The target is a heme-binding protein from Acinetobacter.

Target sequence: MKNIKDFIEKIEEIAVIQDVGLCVSLLDDKGEQIFFIKIGPAIPLSTEFSQLKAKTSYLFQADNHEVYASIKGLGQVALFDQNYCFIDGGKVVANPSGKKQYLGVSSTAPLKDKEIAEQLGQLLVRKV

Starting nanobody, numbered sequentially along the chain: EVQLVESGGGLVQAGGSLRLSCVASGIIARNGLRAWYRQPPGNERDWVATIYADFIKYADSVKGRFTVSRDNAKNTLYLQMNSLEPEDTATYYCWDKNNNIWGQGTLVTVSS

Predicted structure:
């Protein structure tokens, strides 16, 4: 419970500090939804993208930007495959003593999504 | 209807090598998302490796020892497994995302 409370508080803090609407999706190690939250004036596409970013990181077992970096030479395929979202903000969260989780972040300021996902991912990693 | 069939499993001593094959019977996307998973006895299915176009990624436990490749002309996905350890003992499954199908698996047993 401490991790979930801290996680929600951090999401709310980011939305205020960054002045963004924010959608956050979290999947368990089997790719099933644990958590979704929408904060502020996020647009409908942010809901869909946060979910697809998390699902894409699950399916690829990689952060979305890692996949994009490898395939960007393909151009159109990387951007137009409706089954995936390779836009920054999808992240694999690896807990050294636990199971993986998959995070998807979509905000009203897309250029901040990777940094927001990194900040939130650090809270999900168990510190011993 | 697409079906996946894994083969190449068997009993091998620690330090040995095996090459697994996953042959698809039907249409498979040329550069589509494919993966290898494994299920150790009494445990859940674990991710081993992913390939999508030029993207390839391995689980940390197999990195440097296992290599994924595909042969689109033969509709086959390969897993080359080197320096096998007893912890690699599992049933190995291939997966195709576009068709959302799994093979029936091939058993690999690594003895010490």
């Amino acid at each position: 419970m401490k991790n979930i409370k801290d996680f929600i508080e951090k999401i709310e803090e980011i939305a205020v500090i960054q002045d963004v609407g924010l959608c956050v999706s979290l999947l368990d190690d089997k790719g099933e939804q644990i958590f979704f939250i929408k904060i502020g004036p996020a647009i409908p596409l942010s809901t869909e993208f946060s979910q697809l970013k998390a699902k894409t990181s699950y399916l690829f077992q990689a952060d979305n930007h890692e996949v994009y970096a490898s395939i960007k030479g393909l151009g159109q395929v990387a951007l137009f495959d409706q089954n995936y979202c390779f836009i920054d903000g999808g992240k694999v969260v690896a807990n050294p003593s636990g199971k993986k989780q998959y995070l998807g972040v979509s905000s009203t300021a897309p250029l901040k999504d990777k940094e927001i996902a990194e900040q939130l991912g650090q809270l999900l990693v168990r510190k011993v | 209807e697409v079906q996946l069939v894994e083969s190449g499993g068997g009993l091998v001593q620690a330090g040995g090598s095996l090459r697994l094959s996953c042959v698809a019977s039907g249409i498979i996307a040329r550069n589509g998302l494919r993966a290898w998973y494994r299920q150790p006895p009494g445990n859940e299915r674990d991710w081993v490796a992913t390939i999508y176009a030029d993207f390839i990624k391995y689980a940390d436990s197999v990195k440097g020892r296992f290599t994924v490749s595909r042969d689109n002309a033969k509709n086959t996905l390969y897993l080359q497994m080197n320096s096998l350890e007893p912890e690699d003992t599992a049933t190995y499954y291939c997966w195709d995302k576009n068709n959302n199908i799994w093979g029936q698996g091939t058993l690999v047993t690594v003895s010490s």

All structures and changes in binding described here are computed predictions, not measurements.

## Candidate 1: F55S

With F55S, predicted affinity falls sharply. The binder's F55, in CDR2, rests against target residues F60, A62, V67 and S70, whereas the serine variant cannot be placed reliably on the target. A small polar side chain probably leaves this largely nonpolar patch uncovered. The starting design remains the current lead.

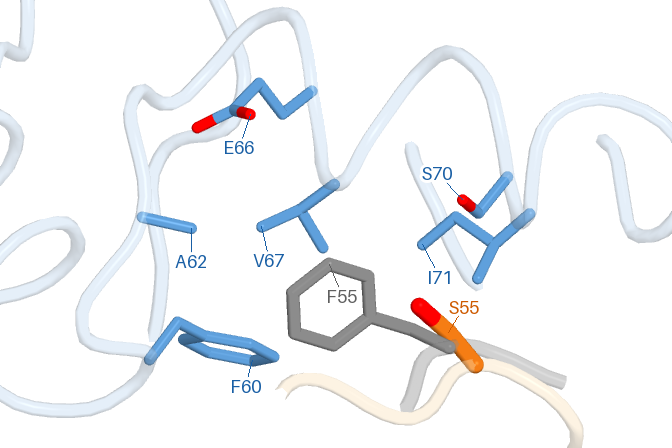
F55S overlaid on the earlier pose near target F60, A62, V67 and S70, with the old side chain gray, the new one orange and target residues blue. The close-ups each come from a single predicted structure, whose polar contacts are dashed; the text counts only contacts that most of the models share.

## Candidate 2: Y52L

The Y52L variant is predicted to bind much worse. In CDR2, Y52 lies against the target's F60, I71, Y84 and F86 and hydrogen bonds to its D81. With leucine, no dependable binding mode emerges. Leucine is hydrophobic but has neither a flat ring nor a hydroxyl, so hydrophobicity alone seems insufficient.

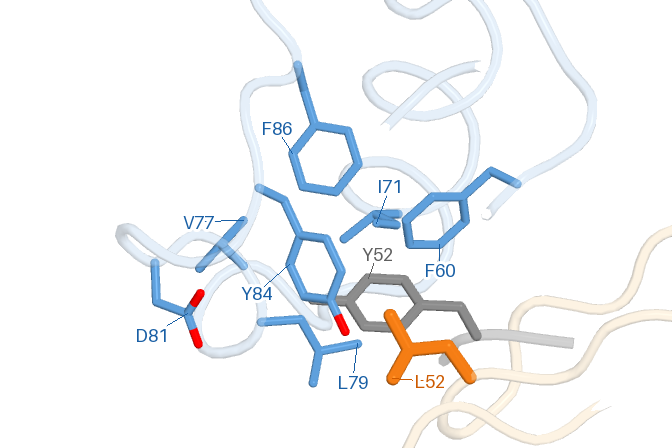
Y52L among target residues F60, I71, D81, Y84 and F86.

## Candidate 3: D54P

Predicted affinity decreases steeply with D54P. The original CDR2 aspartate only grazes the target's S70 and I71, yet the proline variant has no well-defined position on the target. Proline restricts the backbone and removes an amide hydrogen, so it may distort the loop carrying Y52 and F55.

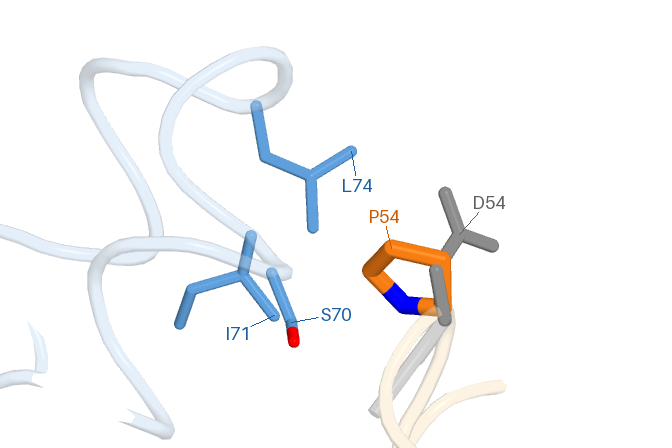
D54P overlaid on the earlier pose beside target S70, I71 and L74.

## Candidate 4: A53R

A53R is expected to make a far weaker binder. This CDR2 alanine makes only glancing contact with the target's I71 and L74, and with arginine the model finds no convincing complex. A long, charged side chain is probably hard to accommodate beside these nonpolar residues.

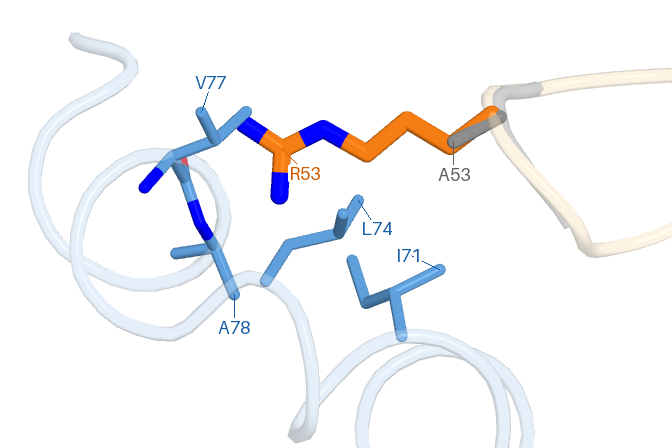
A53R overlaid on the earlier pose near target I71, L74, V77 and A78.

## Candidate 5: D54N

Predicted affinity rises with D54N. Where aspartate merely brushes the target's S70 and I71, asparagine hydrogen bonds to the backbone of S70. The two side chains are similar in size, but the neutral amide can donate a hydrogen bond to a carbonyl, which a charged carboxylate cannot. That plausibly explains the gain, and this candidate becomes the current lead.

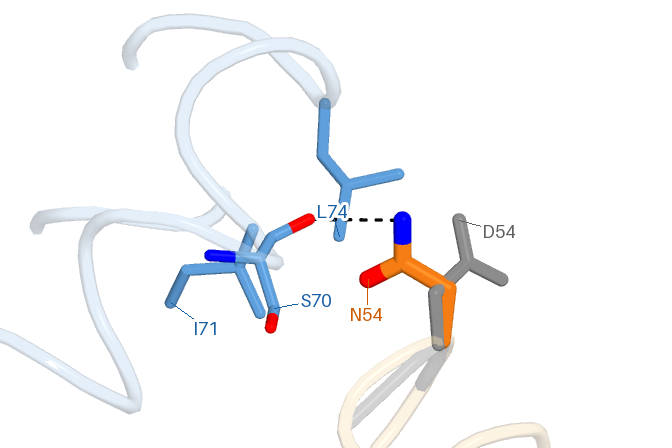
D54N beside target residues S70, I71 and L74.

## Candidate 6: A29S

A29S leaves predicted affinity essentially unchanged. Neither alanine nor serine at this CDR1 position makes a consistent contact with the target, so the added hydroxyl has no evident partner there. The substitution is not kept.

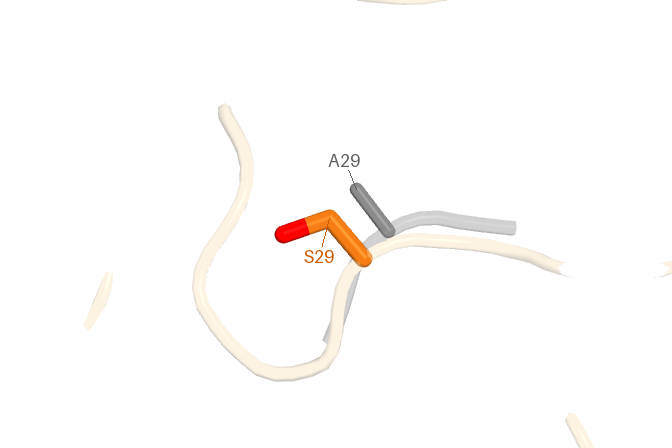
A29S, with no target residue near enough to be drawn.

## Candidate 7: F55Q

The modelled interface deteriorates badly with F55Q. In the current lead, the binder's F55 covers target F60, A62, E66, V67 and S70, but the glutamine variant yields no trustworthy arrangement. Glutamine reaches farther than serine, yet it is flexible and polar and probably cannot replace the ring's broad nonpolar face.

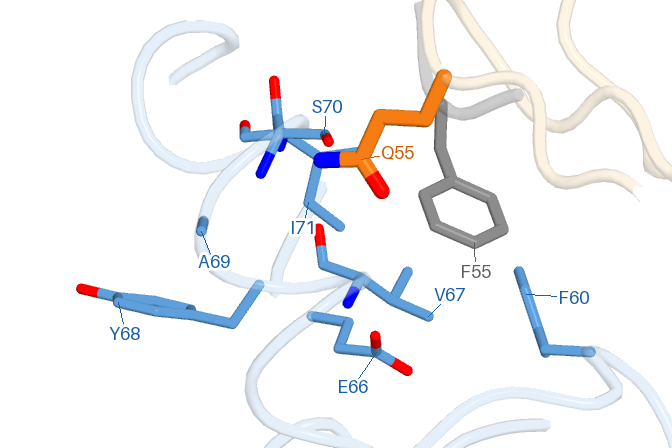
F55Q overlaid on the earlier pose near target F60, E66, V67, S70 and I71.

## Candidate 8: A29F

The A29F variant is predicted to bind better. Like alanine, phenylalanine has no persistent contact with the target, so the contacts do not explain the gain. An indirect effect on the shape of CDR1 is possible but unproven. The current lead now carries D54N+A29F.

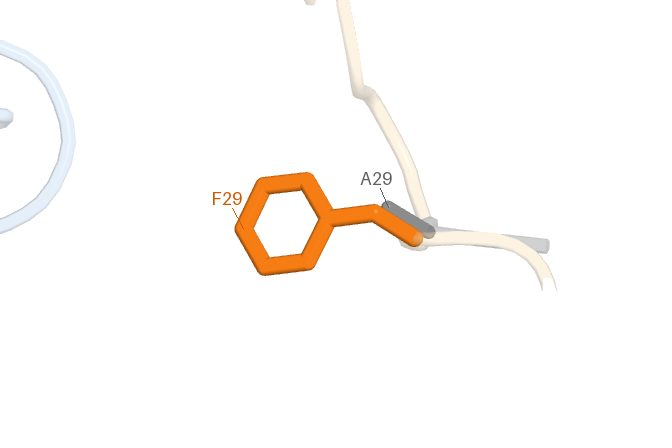
A29F, with no target residue within drawing range.

## Candidate 9: Y52V

Y52V brings a large decrease in predicted affinity. The binder's tyrosine nestles among target F60, I71, Y84 and F86, while the valine variant cannot be positioned with confidence. Valine is shorter still than leucine and presumably cannot span this cluster of aromatic and aliphatic side chains.

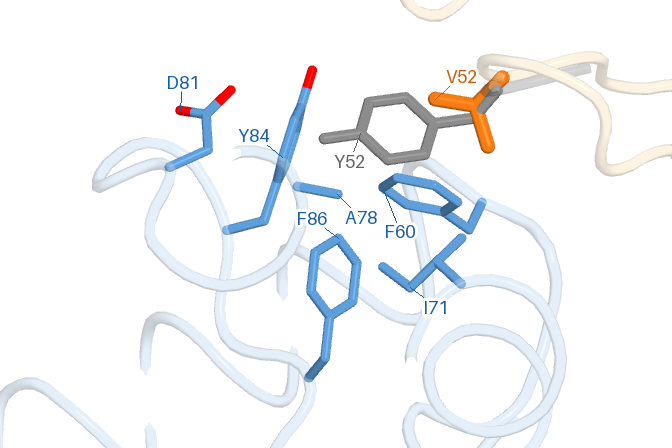
Y52V overlaid on the earlier pose among target F60, I71, D81, Y84 and F86.

## Candidate 10: K97G

Predicted affinity increases with K97G. The CDR3 lysine lies against the target's L59 and Y84, whereas glycine only skims Y84. However, the neighboring binder residue N98 gains a hydrogen bond to Y84. Removing the side chain may give the loop the room or flexibility to form this bond, outweighing the lost packing. The current lead becomes D54N+A29F+K97G.

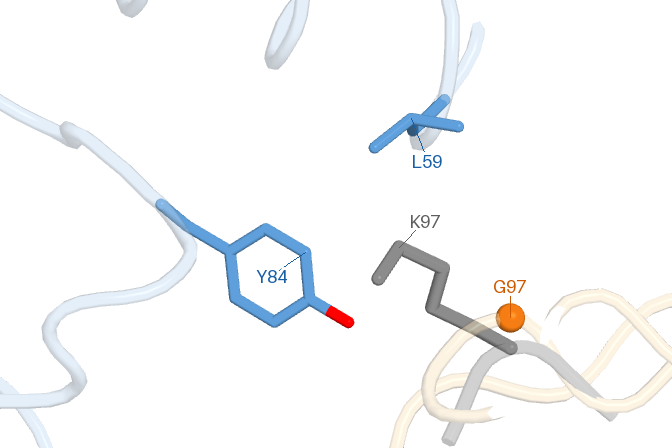
K97G next to target residues L59 and Y84.

## Candidate 11: Y52T

With Y52T, the design is expected to be a much weaker binder. Tyrosine contacts the target's F60, I71, Y84 and F86 and hydrogen bonds to D81; threonine leaves the binding mode uncertain. Although threonine retains a hydroxyl, it holds that group close to the backbone, probably out of reach of D81, and offers no ring.

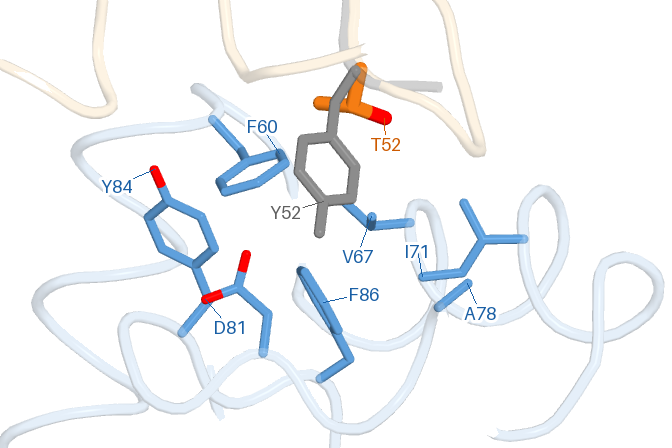
Y52T overlaid on the earlier pose near target F60, I71, D81, Y84 and F86.

## Candidate 12: F29Y

The F29Y variant is predicted to bind about as well as the current lead. Neither ring engages the target consistently. As with alanine and serine, adding a hydroxyl at binder position 29 makes little difference, and phenylalanine stays.

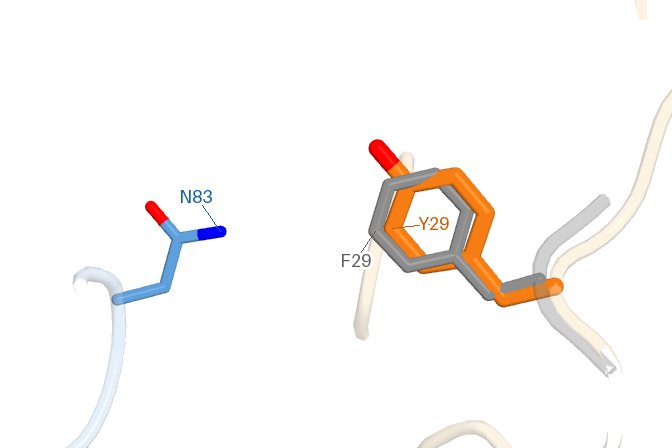
F29Y with target residue N83 nearby.

## Candidate 13: F55W

Predicted affinity falls substantially with F55W. Tryptophan keeps phenylalanine's contacts with target F60, A62, V67 and S70 but not with E66. In addition, the binder's T50, in CDR2, loses both its packing against target F60 and its hydrogen bond to that residue's backbone. The larger ring may prevent the loop from seating closely, suggesting that size matters as well as aromatic character.

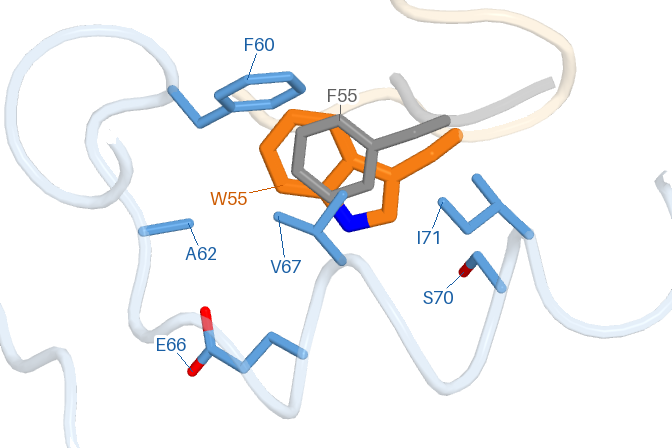
F55W against target residues F60, A62, E66, V67 and S70.

## Candidate 14: Y52W

The modelled interface deteriorates markedly with Y52W. Tryptophan still meets the target's F60, I71, Y84 and F86 and also reaches V67, but the hydrogen bond to D81 disappears. Elsewhere, binder T50 loses its hydrogen bond and packing with target F60, and binder F55 loses touch with target E66. The extra bulk appears to gain a local contact at its neighbors' expense.

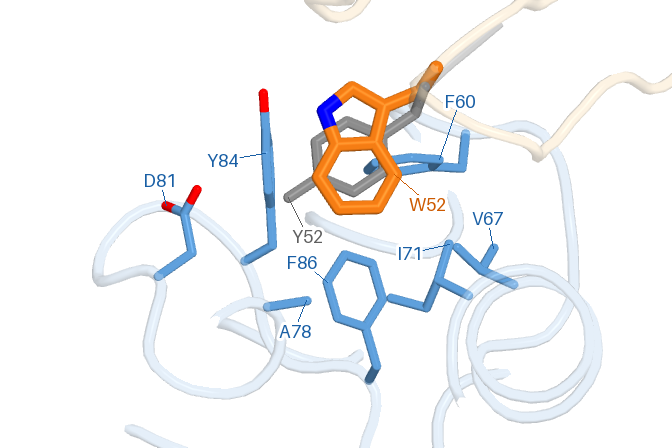
Y52W among target residues F60, V67, I71, D81, Y84 and F86.

## Candidate 15: G97L

The G97L variant is predicted to bind far worse. Leucine presses against the target's L59, in place of glycine's light contact with Y84. Meanwhile, the binder's W95, in CDR3, loses its own contact with L59, and binder T50 loses its hydrogen bond to the target's F60 backbone. Since both lysine and leucine fare worse than glycine, a sizeable side chain here probably obstructs a closer fit.

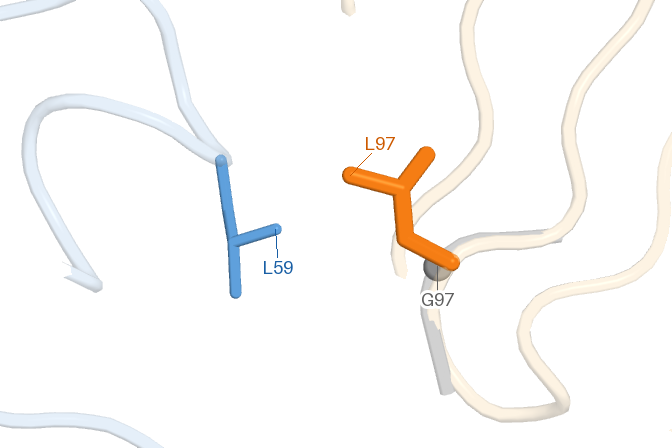
G97L beside target residue L59.

## Candidate 16: F55M

F55M causes a steep fall in predicted affinity. Of phenylalanine's target partners, F60, A62, E66, V67 and S70, methionine retains only F60, and the binder shifts. Binder F29 now meets target L79, binder K57 leans on target Q61, and binder D46 takes over from E44 in a salt bridge with target K30. Binder E44 also leaves the like-charged target D29, and binder L33 parts from target L59. The new contacts do not compensate, suggesting that a flexible hydrophobic chain cannot anchor the loop as phenylalanine does.

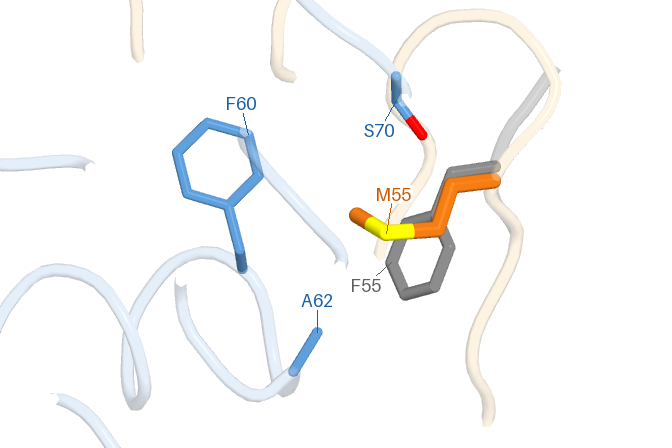
F55M near target F60, A62 and S70, with the earlier binder overlaid on the new pose.

## Candidate 17: T50S

Predicted affinity decreases with T50S. The binder's threonine sits against target F60 and hydrogen bonds to its backbone, while serine only brushes target L59 and F60. Both residues have a hydroxyl, so threonine's methyl group probably supplies packing and helps orient the hydroxyl for bonding. Threonine is retained.

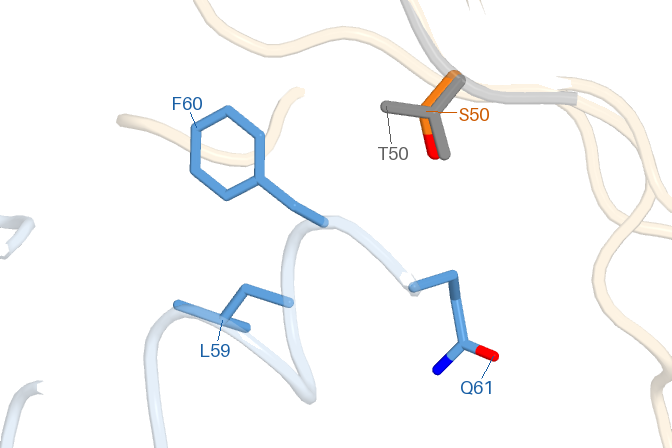
T50S near target residues L59, F60 and Q61.

## What the target favors

The best design overall is candidate 10, carrying D54N+A29F+K97G. It is predicted to bind much better than the starting nanobody, and its interface is modelled with confidence.

Final sequence: EVQLVESGGGLVQAGGSLRLSCVASGIIFRNGLRAWYRQPPGNERDWVATIYANFIKYADSVKGRFTVSRDNAKNTLYLQMNSLEPEDTATYYCWDGNNNIWGQGTLVTVSS

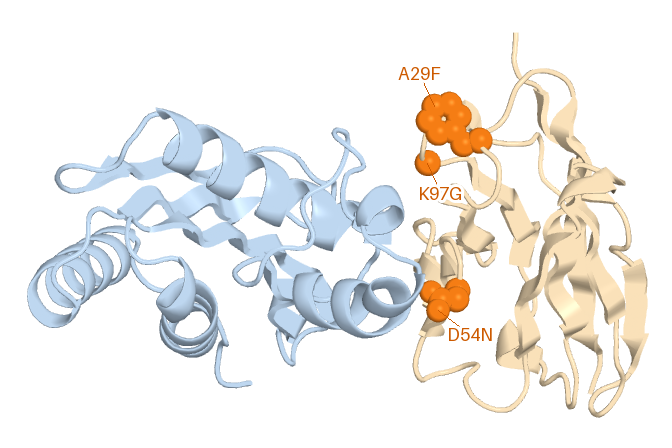
The final complex, with the target pale blue, the binder pale orange and the side chains that differ from the start as orange spheres.

The predictions favor a closely fitted CDR2 around the target's helical residue F60, which binder L33, T50, Y52 and F55 all contact. Position 52 favors tyrosine, whose ring fits among target F60, I71, Y84 and F86 and whose hydroxyl can reach D81. Position 55 favors phenylalanine, spread from target F60 to S70. Beside these rings, binder T50 and N54 provide compact polar side chains that hydrogen bond to the target backbone at F60 and S70, with N54 also lying against target L74.

In CDR3, glycine is preferred at 97, in a design where W95 meets target L59 and N98 hydrogen bonds to target Y84. An aromatic residue at binder position 29 is also favored, although no direct contact accounts for it. At the edges, binder W47 and K57 engage target Q61, and binder K57 and E44 form salt bridges with target E66 and K30, respectively. These three binder residues are not varied, so their individual contributions remain unknown.

The predictions argue against replacing either CDR2 ring with a nonaromatic side chain or enlarging it to tryptophan. They also disfavor arginine at 53, proline at 54, serine at 50 and a bulky residue at 97. On this surface, an added contact appears worthwhile only when the surrounding packing and hydrogen bonds survive.